# Editing an antibody Fv against a DUF2783 domain-containing protein

The target is a DUF2783 domain-containing protein from Pseudomonadota, a large group of bacteria. The binder is an antibody Fv, a heavy and a light variable domain.

Target sequence: MNNKSLNRAPNIPDPDGFYEELINAQRDLSDEQADIFVSKLALILANHVGERAVLREALGLARNNTLSMNE

Starting design, heavy then light chain: VH: EVQLVESGGGLVKPGGSLRLSCAASGFTFSENSMNWVRQAPGKGLEWVGRILKEIYNSPTDYAAPVKGRFTISRDDSKNTLYLQMNSLKSEDTAVYYCTTLVFDFGRRTLSEYWGQGTLVTVSS VL: QSVLTQPPSVSGAPGQRVTISCTGSSSNIGGGYYVYWYQQLPGTAPKLIIYGDDRRPSGVPDRFSASKSGPSASLAITGLQAEDEADYYCQSYDDSSDSGYVFGTGTKVTVL

Predicted complex (target, then binder):
Amino acid sequence: MNNKSLNRAPNIPDPDGFYEELINAQRDLSDEQADIFVSKLALILANHVGERAVLREALGLARNNTLSMNE
Amino acid sequence: EVQLVESGGGLVKPGGSLRLSCAASGFTFSENSMNWVRQAPGKGLEWVGRILKEIYNSPTDYAAPVKGRFTISRDDSKNTLYLQMNSLKSEDTAVYYCTTLVFDFGRRTLSEYWGQGTLVTVSS
Amino acid sequence: QSVLTQPPSVSGAPGQRVTISCTGSSSNIGGGYYVYWYQQLPGTAPKLIIYGDDRRPSGVPDRFSASKSGPSASLAITGLQAEDEADYYCQSYDDSSDSGYVFGTGTKVTVL
Repeated sequence: MNNKSLNRAPNIPDPDGFYEELINAQRDLSDEQADIFVSKLALILANHVGERAVLREALGLARNNTLSMNE
Repeated sequence: EVQLVESGGGLVKPGGSLRLSCAASGFTFSENSMNWVRQAPGKGLEWVGRILKEIYNSPTDYAAPVKGRFTISRDDSKNTLYLQMNSLKSEDTAVYYCTTLVFDFGRRTLSEYWGQGTLVTVSS
Repeated sequence: QSVLTQPPSVSGAPGQRVTISCTGSSSNIGGGYYVYWYQQLPGTAPKLIIYGDDRRPSGVPDRFSASKSGPSASLAITGLQAEDEADYYCQSYDDSSDSGYVFGTGTKVTVL
């Protein structure tokens, strides 16, 4: 069995700098366009990751975190 | 309105310890990295260290002059950032600021905030 | 510890243009990390005036502009005004062995 798992430690140098790049990439988009942008970006990155088990783990983490915000 | 308020500065002898606090309000504290920056009297700005957000289990990074002596922590339930300073030296004398870039991914904005600073004096 | 090198001072008459250089290395500005610029008026905390290399926060006049080339960055102030007299610092991320943020050495702008 492949034991690859989602890396949950920081892995991007200067993560706040990347968060800024992500915001700047959405400059002048409407709210609907920004939602589409984030979805497209997620699929592009998911294709680069390419490991279904890692992607399932990421989906679970993102879902659980989002649901906790509404509690 | 976003506020950052530092406290805990004062006079301490070399080799002593001091704990600074930064009380935060007006933004989602747990979703943002926090930084400590210091400025010695009449000198420039020096980054001290940072603590990343809770999703990464709040890891820390430190500038070389303070590594091993200073510890940054956060209590997200109290919206408070801490700086534990041990083995203090005269070169640690400075005004200490907490600072952050606040990201709003939903509105696609960022804003930058600084506290007004708290003075730490290390002197015999 | 890594630092970004700035001139200690620059000066200009009202209405003139001044520039402030910020020289780093391949581990910071030259590695493609964003450059930030801060204005510090006497007795106050620093204020962000440029982020993302060349973007102004809301409320910062358009006479402030910035650019980056290789390991170096530059802040320009056009239409120099008395209230621009302050200390200016650049900042970037450094990915060397003690990775973290680094500030420039600071530049005092004097309005003649």

Every structure and every binding effect described here was computed, not measured, and whether any of these designs binds in reality is unknown.

Binder residues carry the prefix H: or L: for their chain, and residues without a prefix belong to the target. Numbers simply count along each chain shown, so they are not standard antibody numbering.

The site is built around a helix that starts near Pro15. It is acidic, with Asp14, Asp16, Glu20, Glu21 and Asp31, but it also offers the greasier surfaces of Tyr19, Leu22 and Ile23. A loop just before the helix contributes Pro10 and Pro13. In the starting model, the third heavy-chain loop lay along the helix, the second reached toward Pro10 and Tyr19, and the light chain covered Pro13, Asp14 and the Glu20 side. Each mutant below was built on the baseline, meaning the best design so far.

1. The first mutant carried L:Tyr33Leu, L:Arg55Lys and L:Tyr93Arg. Both tyrosines had packed against Pro13 and Asp14, while L:Arg55 lay against Asn24 and Arg27, uncomfortably close to the latter's matching charge. The mutant scored level with the baseline, which was kept. L:Leu33 lost its target contacts, but L:Arg93 formed a salt bridge with Asp14 and L:Lys55 formed one with Asp28. The modelled pose also shifted, and heavy-chain packing on Pro10 and Tyr19 disappeared. The new charge pairs may simply have offset the lost packing.

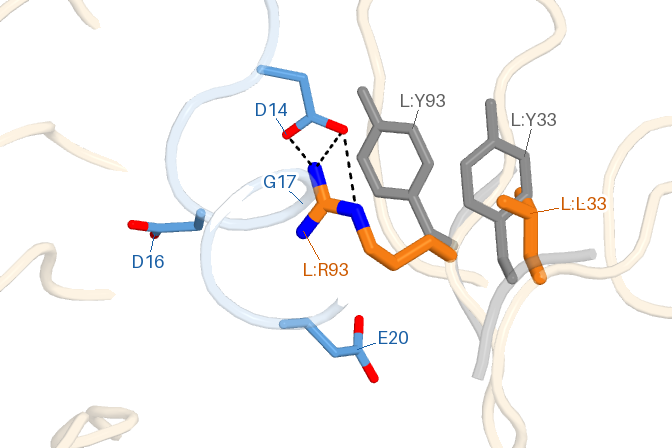
Close-up of L:Tyr93Arg and L:Tyr33Leu near Asp14, Asp16, Gly17 and Glu20, with the old binder laid onto the new pose; old side chains are gray, new ones orange and target residues blue. Here and below, any dashes link polar atoms that lie close in one sampled model; the discussion ignores those that don't recur across predictions.

2. Next came H:Ser33Glu, H:Arg108Ser and L:Tyr93Arg. H:Ser33 had hydrogen-bonded to Asp16. H:Arg108 had formed a salt bridge with Asp31, hydrogen-bonded to the backbone of Leu29 and packed on Gln26 and Ala34. L:Tyr93 had covered Pro13 and Asp14. This mutant scored below the baseline, which stayed in place. The model could not place it reliably, so its new contacts are unknown. A likely factor is charge: serine cannot pair with Asp31, and glutamate would sit poorly beside Asp16.

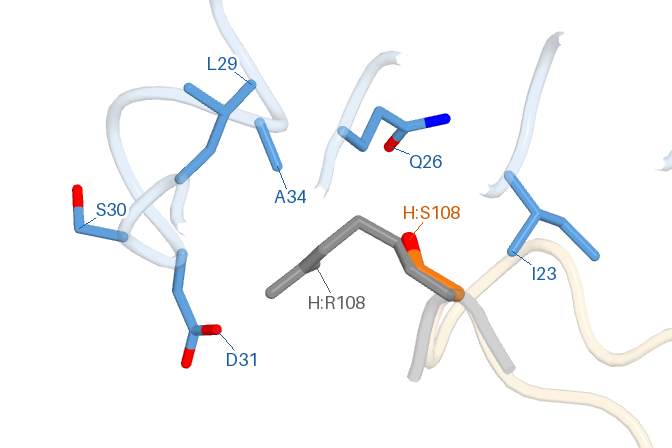
Close-up of H:Arg108Ser with Gln26, Leu29, Asp31 and Ala34 among the target residues drawn.

3. This mutant combined H:Tyr56Arg, H:Asp104Trp and H:Arg108Thr. H:Tyr56 had packed on Pro10 and hydrogen-bonded to Tyr19, H:Asp104 had no steady contact, and H:Arg108 held the Asp31 end of the site as before. Computed binding went down, and the baseline was unchanged. With no trustworthy placement of the mutant, the three edits cannot be separated. Threonine, being uncharged, could not replace the arginine's salt bridge, which may be part of the loss.

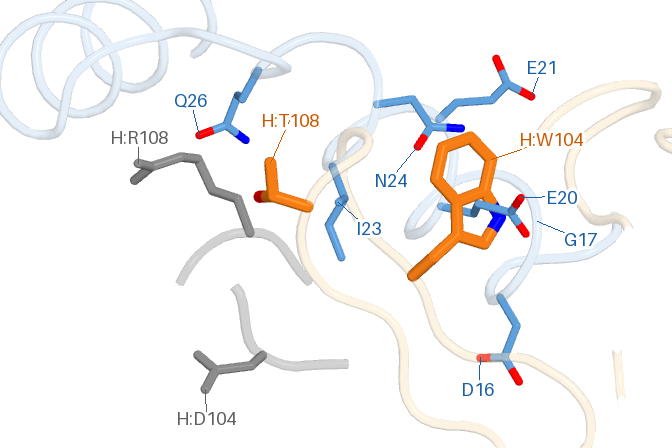
Close-up of H:Arg108Thr and H:Asp104Trp, laid onto the earlier design's pose, with Asp16, Glu20, Ile23 and Gln26 among the target residues drawn.

4. The edits here were H:Phe103His, H:Leu110Ala and L:Tyr34Phe. H:Phe103 had packed across Asp16, Tyr19, Glu20 and Ile23, and H:Leu110 on Glu20. L:Tyr34 had packed on Glu20 and Glu21 while hydrogen-bonding to Asn24. The mutant was predicted to bind less well than the baseline, which carried on. Its pose was too uncertain to read contacts from. Each edit plausibly cost something: histidine is more polar than phenylalanine, alanine is smaller than leucine, and phenylalanine lacks tyrosine's hydroxyl.

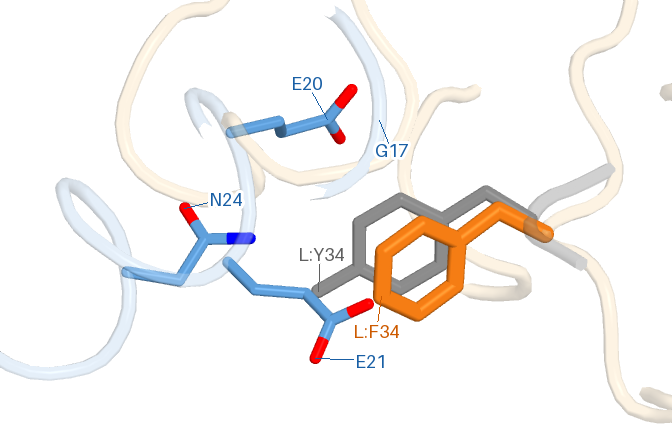
Close-up of L:Tyr34Phe, laid onto the earlier design's pose, with Gly17, Glu20, Glu21 and Asn24.

5. H:Ile55Tyr, H:Asn57Arg and L:Arg55Tyr were made together. H:Ile55 had only brushed Arg8, H:Asn57 had no steady contact, and L:Arg55 still sat near the like charge of Arg27. Together the edits were predicted to strengthen binding, and all three were carried into a new baseline. H:Tyr55 packed on Arg8 and Leu61, and its backbone hydrogen-bonded to Arg8. H:Arg57 packed on Arg8 despite the matching charge, and L:Tyr55 packed on Arg27. Larger contact at H:55 and relief of repulsion at L:55 are both reasonable explanations, but the edits were not tested singly.

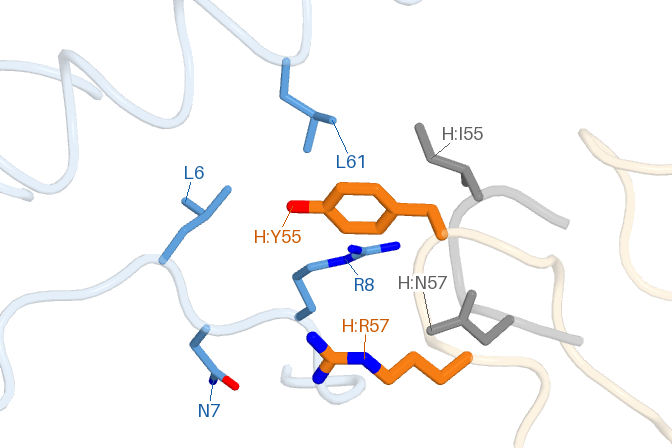
Close-up of H:Ile55Tyr and H:Asn57Arg with Leu6, Asn7, Arg8 and Leu61.

6. On that baseline came H:Lys53Pro, H:Tyr55Leu and H:Phe103Pro. H:Lys53 had packed on and hydrogen-bonded to Tyr19, H:Tyr55 held Arg8 and Leu61, and H:Phe103 covered the middle of the helix. The mutant scored far below the baseline, which was retained. No dependable pose emerged. The edits removed two aromatic rings and a lysine able to hydrogen-bond, which probably left the heavy chain with much less to hold on with.

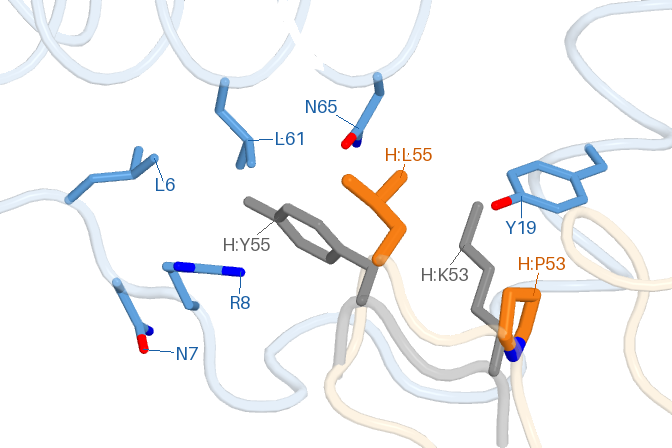
Close-up of H:Tyr55Leu and H:Lys53Pro with Arg8, Tyr19, Leu61 and Asn65 among the target residues drawn.

7. The next pair was H:Leu110Arg and L:Ser97Glu. H:Leu110 had packed on Glu20, whereas L:Ser97 had no steady target contact. Computed binding went up, and both edits joined the baseline. H:Arg110 still packed on Glu20 and now formed a salt bridge with it. L:Glu97 remained without steady contact, and H:Leu101 began packing on Asp16. The opposite charge facing Glu20 is the likeliest contributor, though L:Ser97Glu was never tested alone.

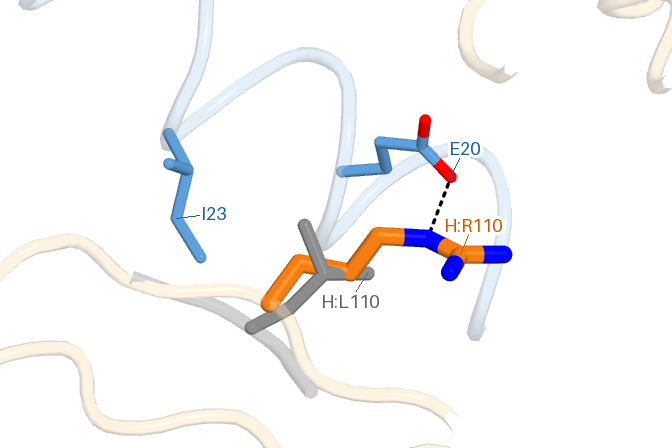
Close-up of H:Leu110Arg with Glu20 and Ile23.

8. This mutant brought H:Tyr55Asn, H:Phe103Glu and L:Tyr93Pro. The residues replaced were the tyrosine on Arg8 and Leu61, the phenylalanine spanning Asp16 to Ile23, and the light-chain tyrosine on Pro13 and Asp14. The change was expected to hurt binding badly, so the baseline stood. The model gave no clear picture of the altered interface. Placing glutamate among Asp16 and Glu20 probably added repulsion where there had been packing.

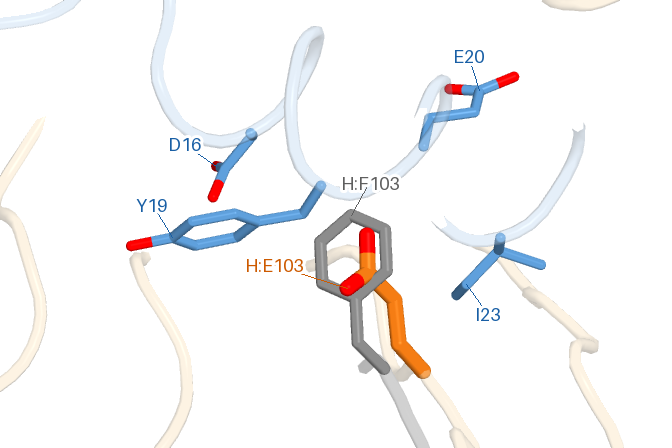
Close-up of H:Phe103Glu, laid onto the earlier design's pose, with Asp16, Tyr19, Glu20 and Ile23.

9. H:Arg57Leu and L:Tyr36Trp followed. In the baseline H:Arg57 sat close to the like charge of Arg8, and L:Tyr36 both hydrogen-bonded to and packed on Glu20. The pair scored below the baseline, so neither edit was kept. H:Leu57 grazed Arg8, while L:Trp36 preserved both kinds of contact with Glu20. The contacts do not explain the drop; they show only that removing an apparent charge clash brought no predicted gain here.

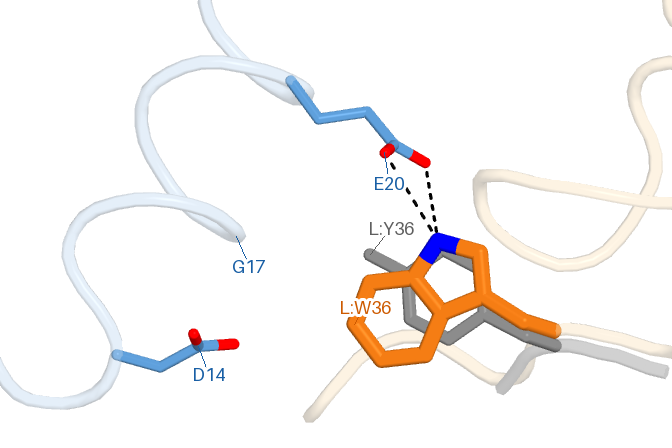
Close-up of L:Tyr36Trp with Asp14, Gly17 and Glu20.

10. Three edits came next: H:Leu101Arg, L:Tyr51Gln and L:Asp54Ile. H:Leu101 had packed on Asp16 and L:Tyr51 on Glu20, while L:Asp54 had no steady contact. The combination was expected to help, scoring above the baseline and replacing it. Yet the direct contacts grew lighter: H:Arg101 just reached Asp16, L:Gln51 lightly met Glu20 and Arg27, and L:Ile54 touched nothing steadily. A positive charge near Asp16 may be favorable, but the contacts do not account for the gain.

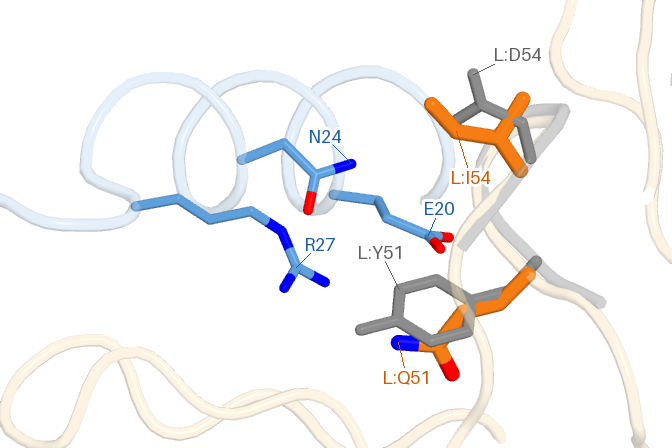
Close-up of L:Tyr51Gln and L:Asp54Ile with Glu20, Asn24 and Arg27.

11. The edits were H:Tyr55Trp, H:Phe105Tyr and H:Arg110Ala. H:Tyr55 had its contacts with Arg8 and Leu61, H:Phe105 packed on Tyr19, Leu22 and Ile23, and H:Arg110 was paired with Glu20. Computed binding fell, leaving the baseline as it was. H:Trp55 kept only Leu61, H:Tyr105 lost Leu22, and H:Ala110 made only slight contact with Glu20 and Ile23. H:Arg108 also lost its hydrogen bond to the Leu29 backbone. The missing charge pair at Glu20 is one plausible cause among several.

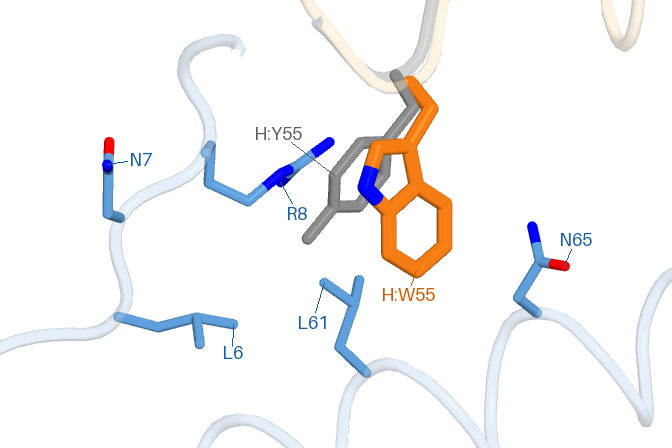
Close-up of H:Tyr55Trp with Arg8, Leu61 and Asn65 among the target residues drawn.

12. H:Tyr55Ile and L:Gln51Tyr each restored the residue of the starting design. H:Tyr55 had been holding Arg8 and Leu61, and L:Gln51 had been lightly touching Glu20 and Arg27. The double reversal was predicted to weaken binding, and the baseline was kept. L:Tyr51 packed on Glu20 and hydrogen-bonded to Arg27, but H:Ile55 only skimmed Arg8 and Asn65. Losing the aromatic side chain's contacts at H:55 probably outweighed the light chain's gains.

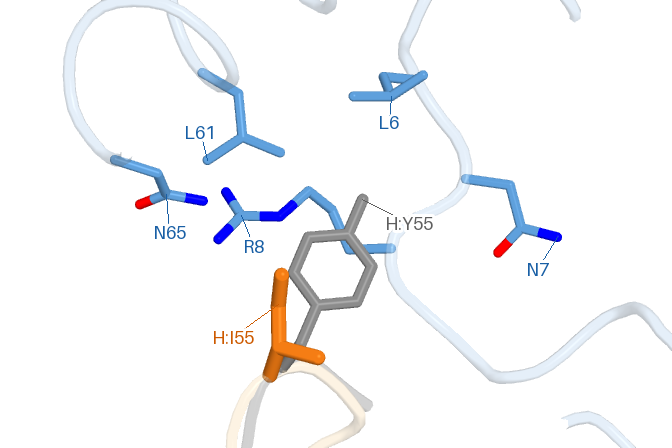
Close-up of H:Tyr55Ile with Arg8, Leu61 and Asn65 among the target residues drawn.

13. Then came H:Arg101Tyr, H:Thr109Val and L:Tyr93Trp. H:Arg101 had lightly touched Asp16, H:Thr109 had lightly touched Ile23, and L:Tyr93 had packed on Pro13 and Asp14. This mutant scored below the baseline, which remained. H:Tyr101 packed on Asp16 and H:Val109 changed little, but L:Trp93 kept only Asp14. Elsewhere, H:Lys53 stopped packing on Tyr19 and H:Tyr55 lost its backbone hydrogen bond to Arg8. The bulkier tryptophan may have fitted less well, though the losses cannot be assigned to one edit.

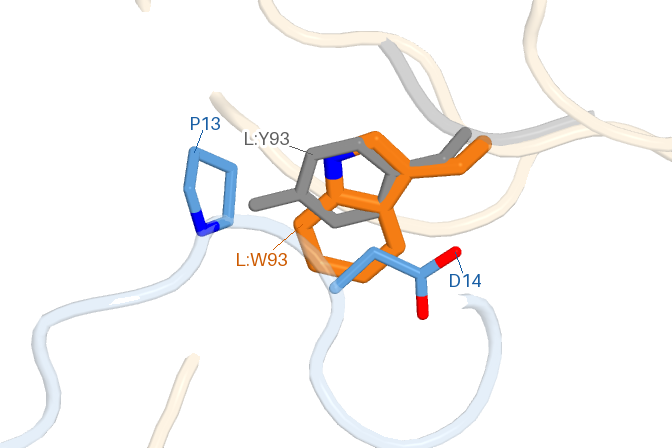
Close-up of L:Tyr93Trp with Pro13 and Asp14.

14. H:Tyr55Val, L:Tyr93Lys and L:Tyr101Lys were combined. H:Tyr55 had covered Arg8 and Leu61, and both light-chain tyrosines had packed on Asp14, L:Tyr101 with a hydrogen bond as well. Binding was predicted to be much weaker, and the baseline did not move. H:Val55 and L:Lys101 had no steady contact; L:Lys93 packed on Asp14 without forming a salt bridge. H:Arg110 gained contacts with Ile23 and Asn24, but H:Ser33 and H:Tyr56 lost their hydrogen bonds. The loss of three aromatic side chains is the simplest explanation.

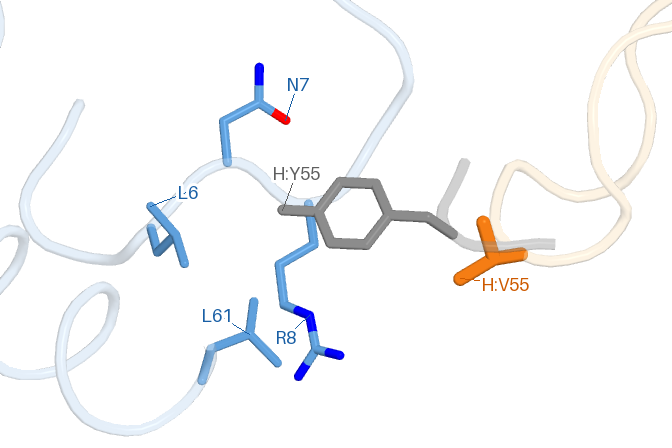
Close-up of H:Tyr55Val with Leu6, Asn7, Arg8 and Leu61.

15. The pair here was H:Leu52Thr and L:Tyr55Phe. H:Leu52 had packed on Pro10, and L:Tyr55 on Asn24 and Arg27. The mutant scored below the baseline, and neither edit was adopted. L:Phe55 kept both contacts, whereas H:Thr52 had none that were steady. H:Ser33, H:Lys53 and the backbone of H:Tyr55 also lost contacts. Suspicion falls on the smaller, more polar threonine beside Pro10, but the edits were not separated.

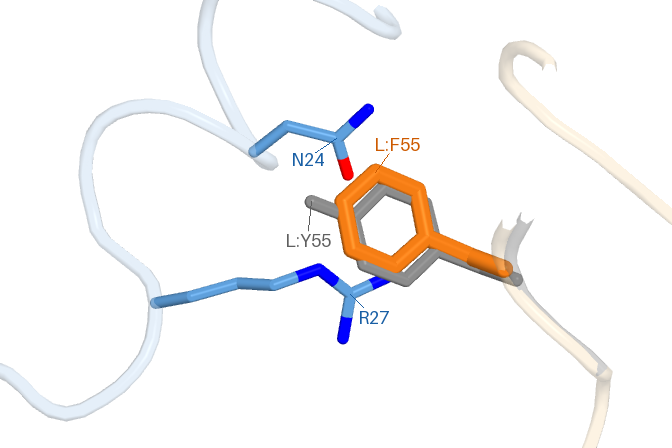
Close-up of L:Tyr55Phe with Asn24 and Arg27.

16. This mutant held H:Phe103His, H:Arg108Lys and L:Tyr55His. The old residues covered the middle of the helix, the Asp31 end, and Asn24 with Arg27, respectively. Computed binding went down and the baseline persisted. H:His103 kept all of phenylalanine's packing and even added a hydrogen bond to the Asp16 backbone. H:Lys108, however, kept only Gln26, and L:His55 only Arg27. Lysine shares arginine's charge but not its broader hydrogen-bonding group, which may be why it did not stand in for it.

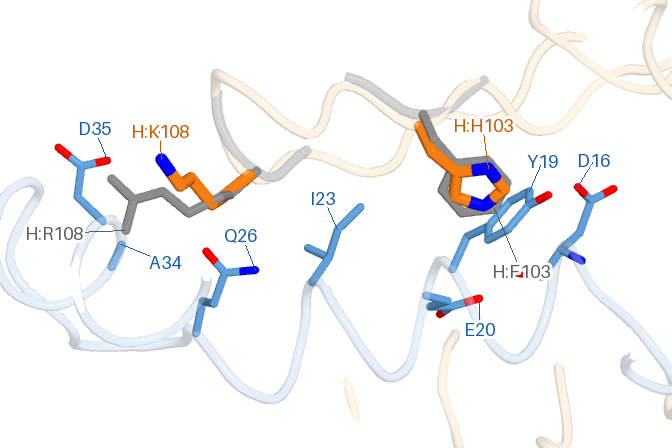
Close-up of H:Phe103His and H:Arg108Lys with Asp16, Tyr19, Ile23 and Gln26 among the target residues drawn.

17. The last mutant paired H:Arg50Met with H:Phe103Ala. H:Arg50 had only light contact with Asp14 and Pro15, while H:Phe103 packed on Asp16, Tyr19, Glu20 and Ile23. The pair scored far below the baseline, which therefore stood. H:Met50 lightly touched Asp16, and H:Ala103 retained only a faint contact with Ile23. H:Phe105 lost Leu22, despite new contacts by H:Arg110 and L:Gln51. Alanine is probably too small to fill phenylalanine's place.

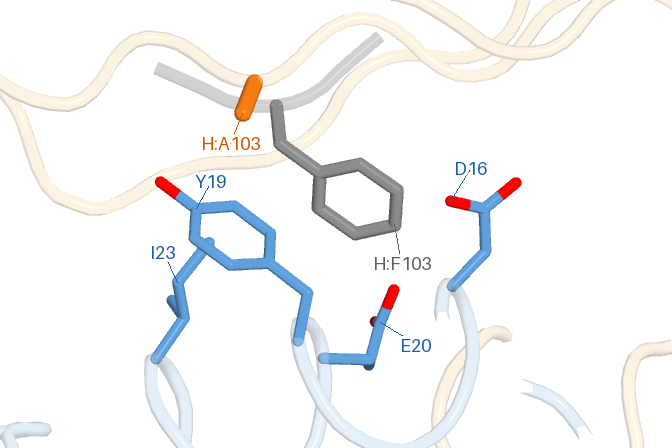
Close-up of H:Phe103Ala with Asp16, Tyr19, Glu20 and Ile23.

The best design overall is therefore the tenth mutant, which carries the edits of mutants 5, 7 and 10. It scores far above the starting design, and its interface is modelled with confidence.

Final design, heavy then light chain: VH: EVQLVESGGGLVKPGGSLRLSCAASGFTFSENSMNWVRQAPGKGLEWVGRILKEYYRSPTDYAAPVKGRFTISRDDSKNTLYLQMNSLKSEDTAVYYCTTRVFDFGRRTRSEYWGQGTLVTVSS VL: QSVLTQPPSVSGAPGQRVTISCTGSSSNIGGGYYVYWYQQLPGTAPKLIIQGDIYRPSGVPDRFSASKSGPSASLAITGLQAEDEADYYCQSYDDSEDSGYVFGTGTKVTVL

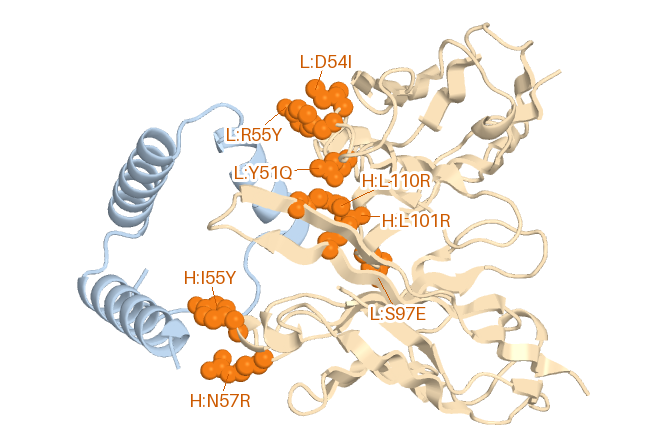
The whole final complex, with the target in pale blue, the binder in pale orange and the side chains that differ from the start as orange spheres.

**What this target wants from a binder**

The predictions favor a large aromatic side chain at H:103, against Asp16, Tyr19, Glu20 and Ile23. Histidine, proline, glutamate and alanine there all appeared in mutants that scored lower, although histidine kept the contacts and each had company. H:Phe105 supports the same greasy patch.

At H:55, tyrosine is favored for reaching Arg8 and Leu61. Leucine, asparagine, tryptophan, isoleucine and valine all came with losses, so neither grease nor an aromatic ring alone seems sufficient.

Arginine suits two acidic spots: H:108 beside Asp31, where serine, threonine and lysine all accompanied losses, and H:110 beside Glu20, where alanine did. Near Pro10, H:Leu52 looks worth keeping.

On the light chain, tyrosines at 33, 93 and 101 suit Pro13 and Asp14. Arginine at L:93 was tolerated in one combination but not in another, and proline, tryptophan and lysine there came with losses. At L:55, an uncharged aromatic avoids the like charge of Arg27.

What to avoid, as far as these combined edits can show, is negative charge facing Asp16 and Glu20, and small or poorly matched replacements at the central aromatic and arginine positions. The benefit of the edits at H:101, L:51 and L:54 remains unexplained, so they are better treated as a set than as a rule.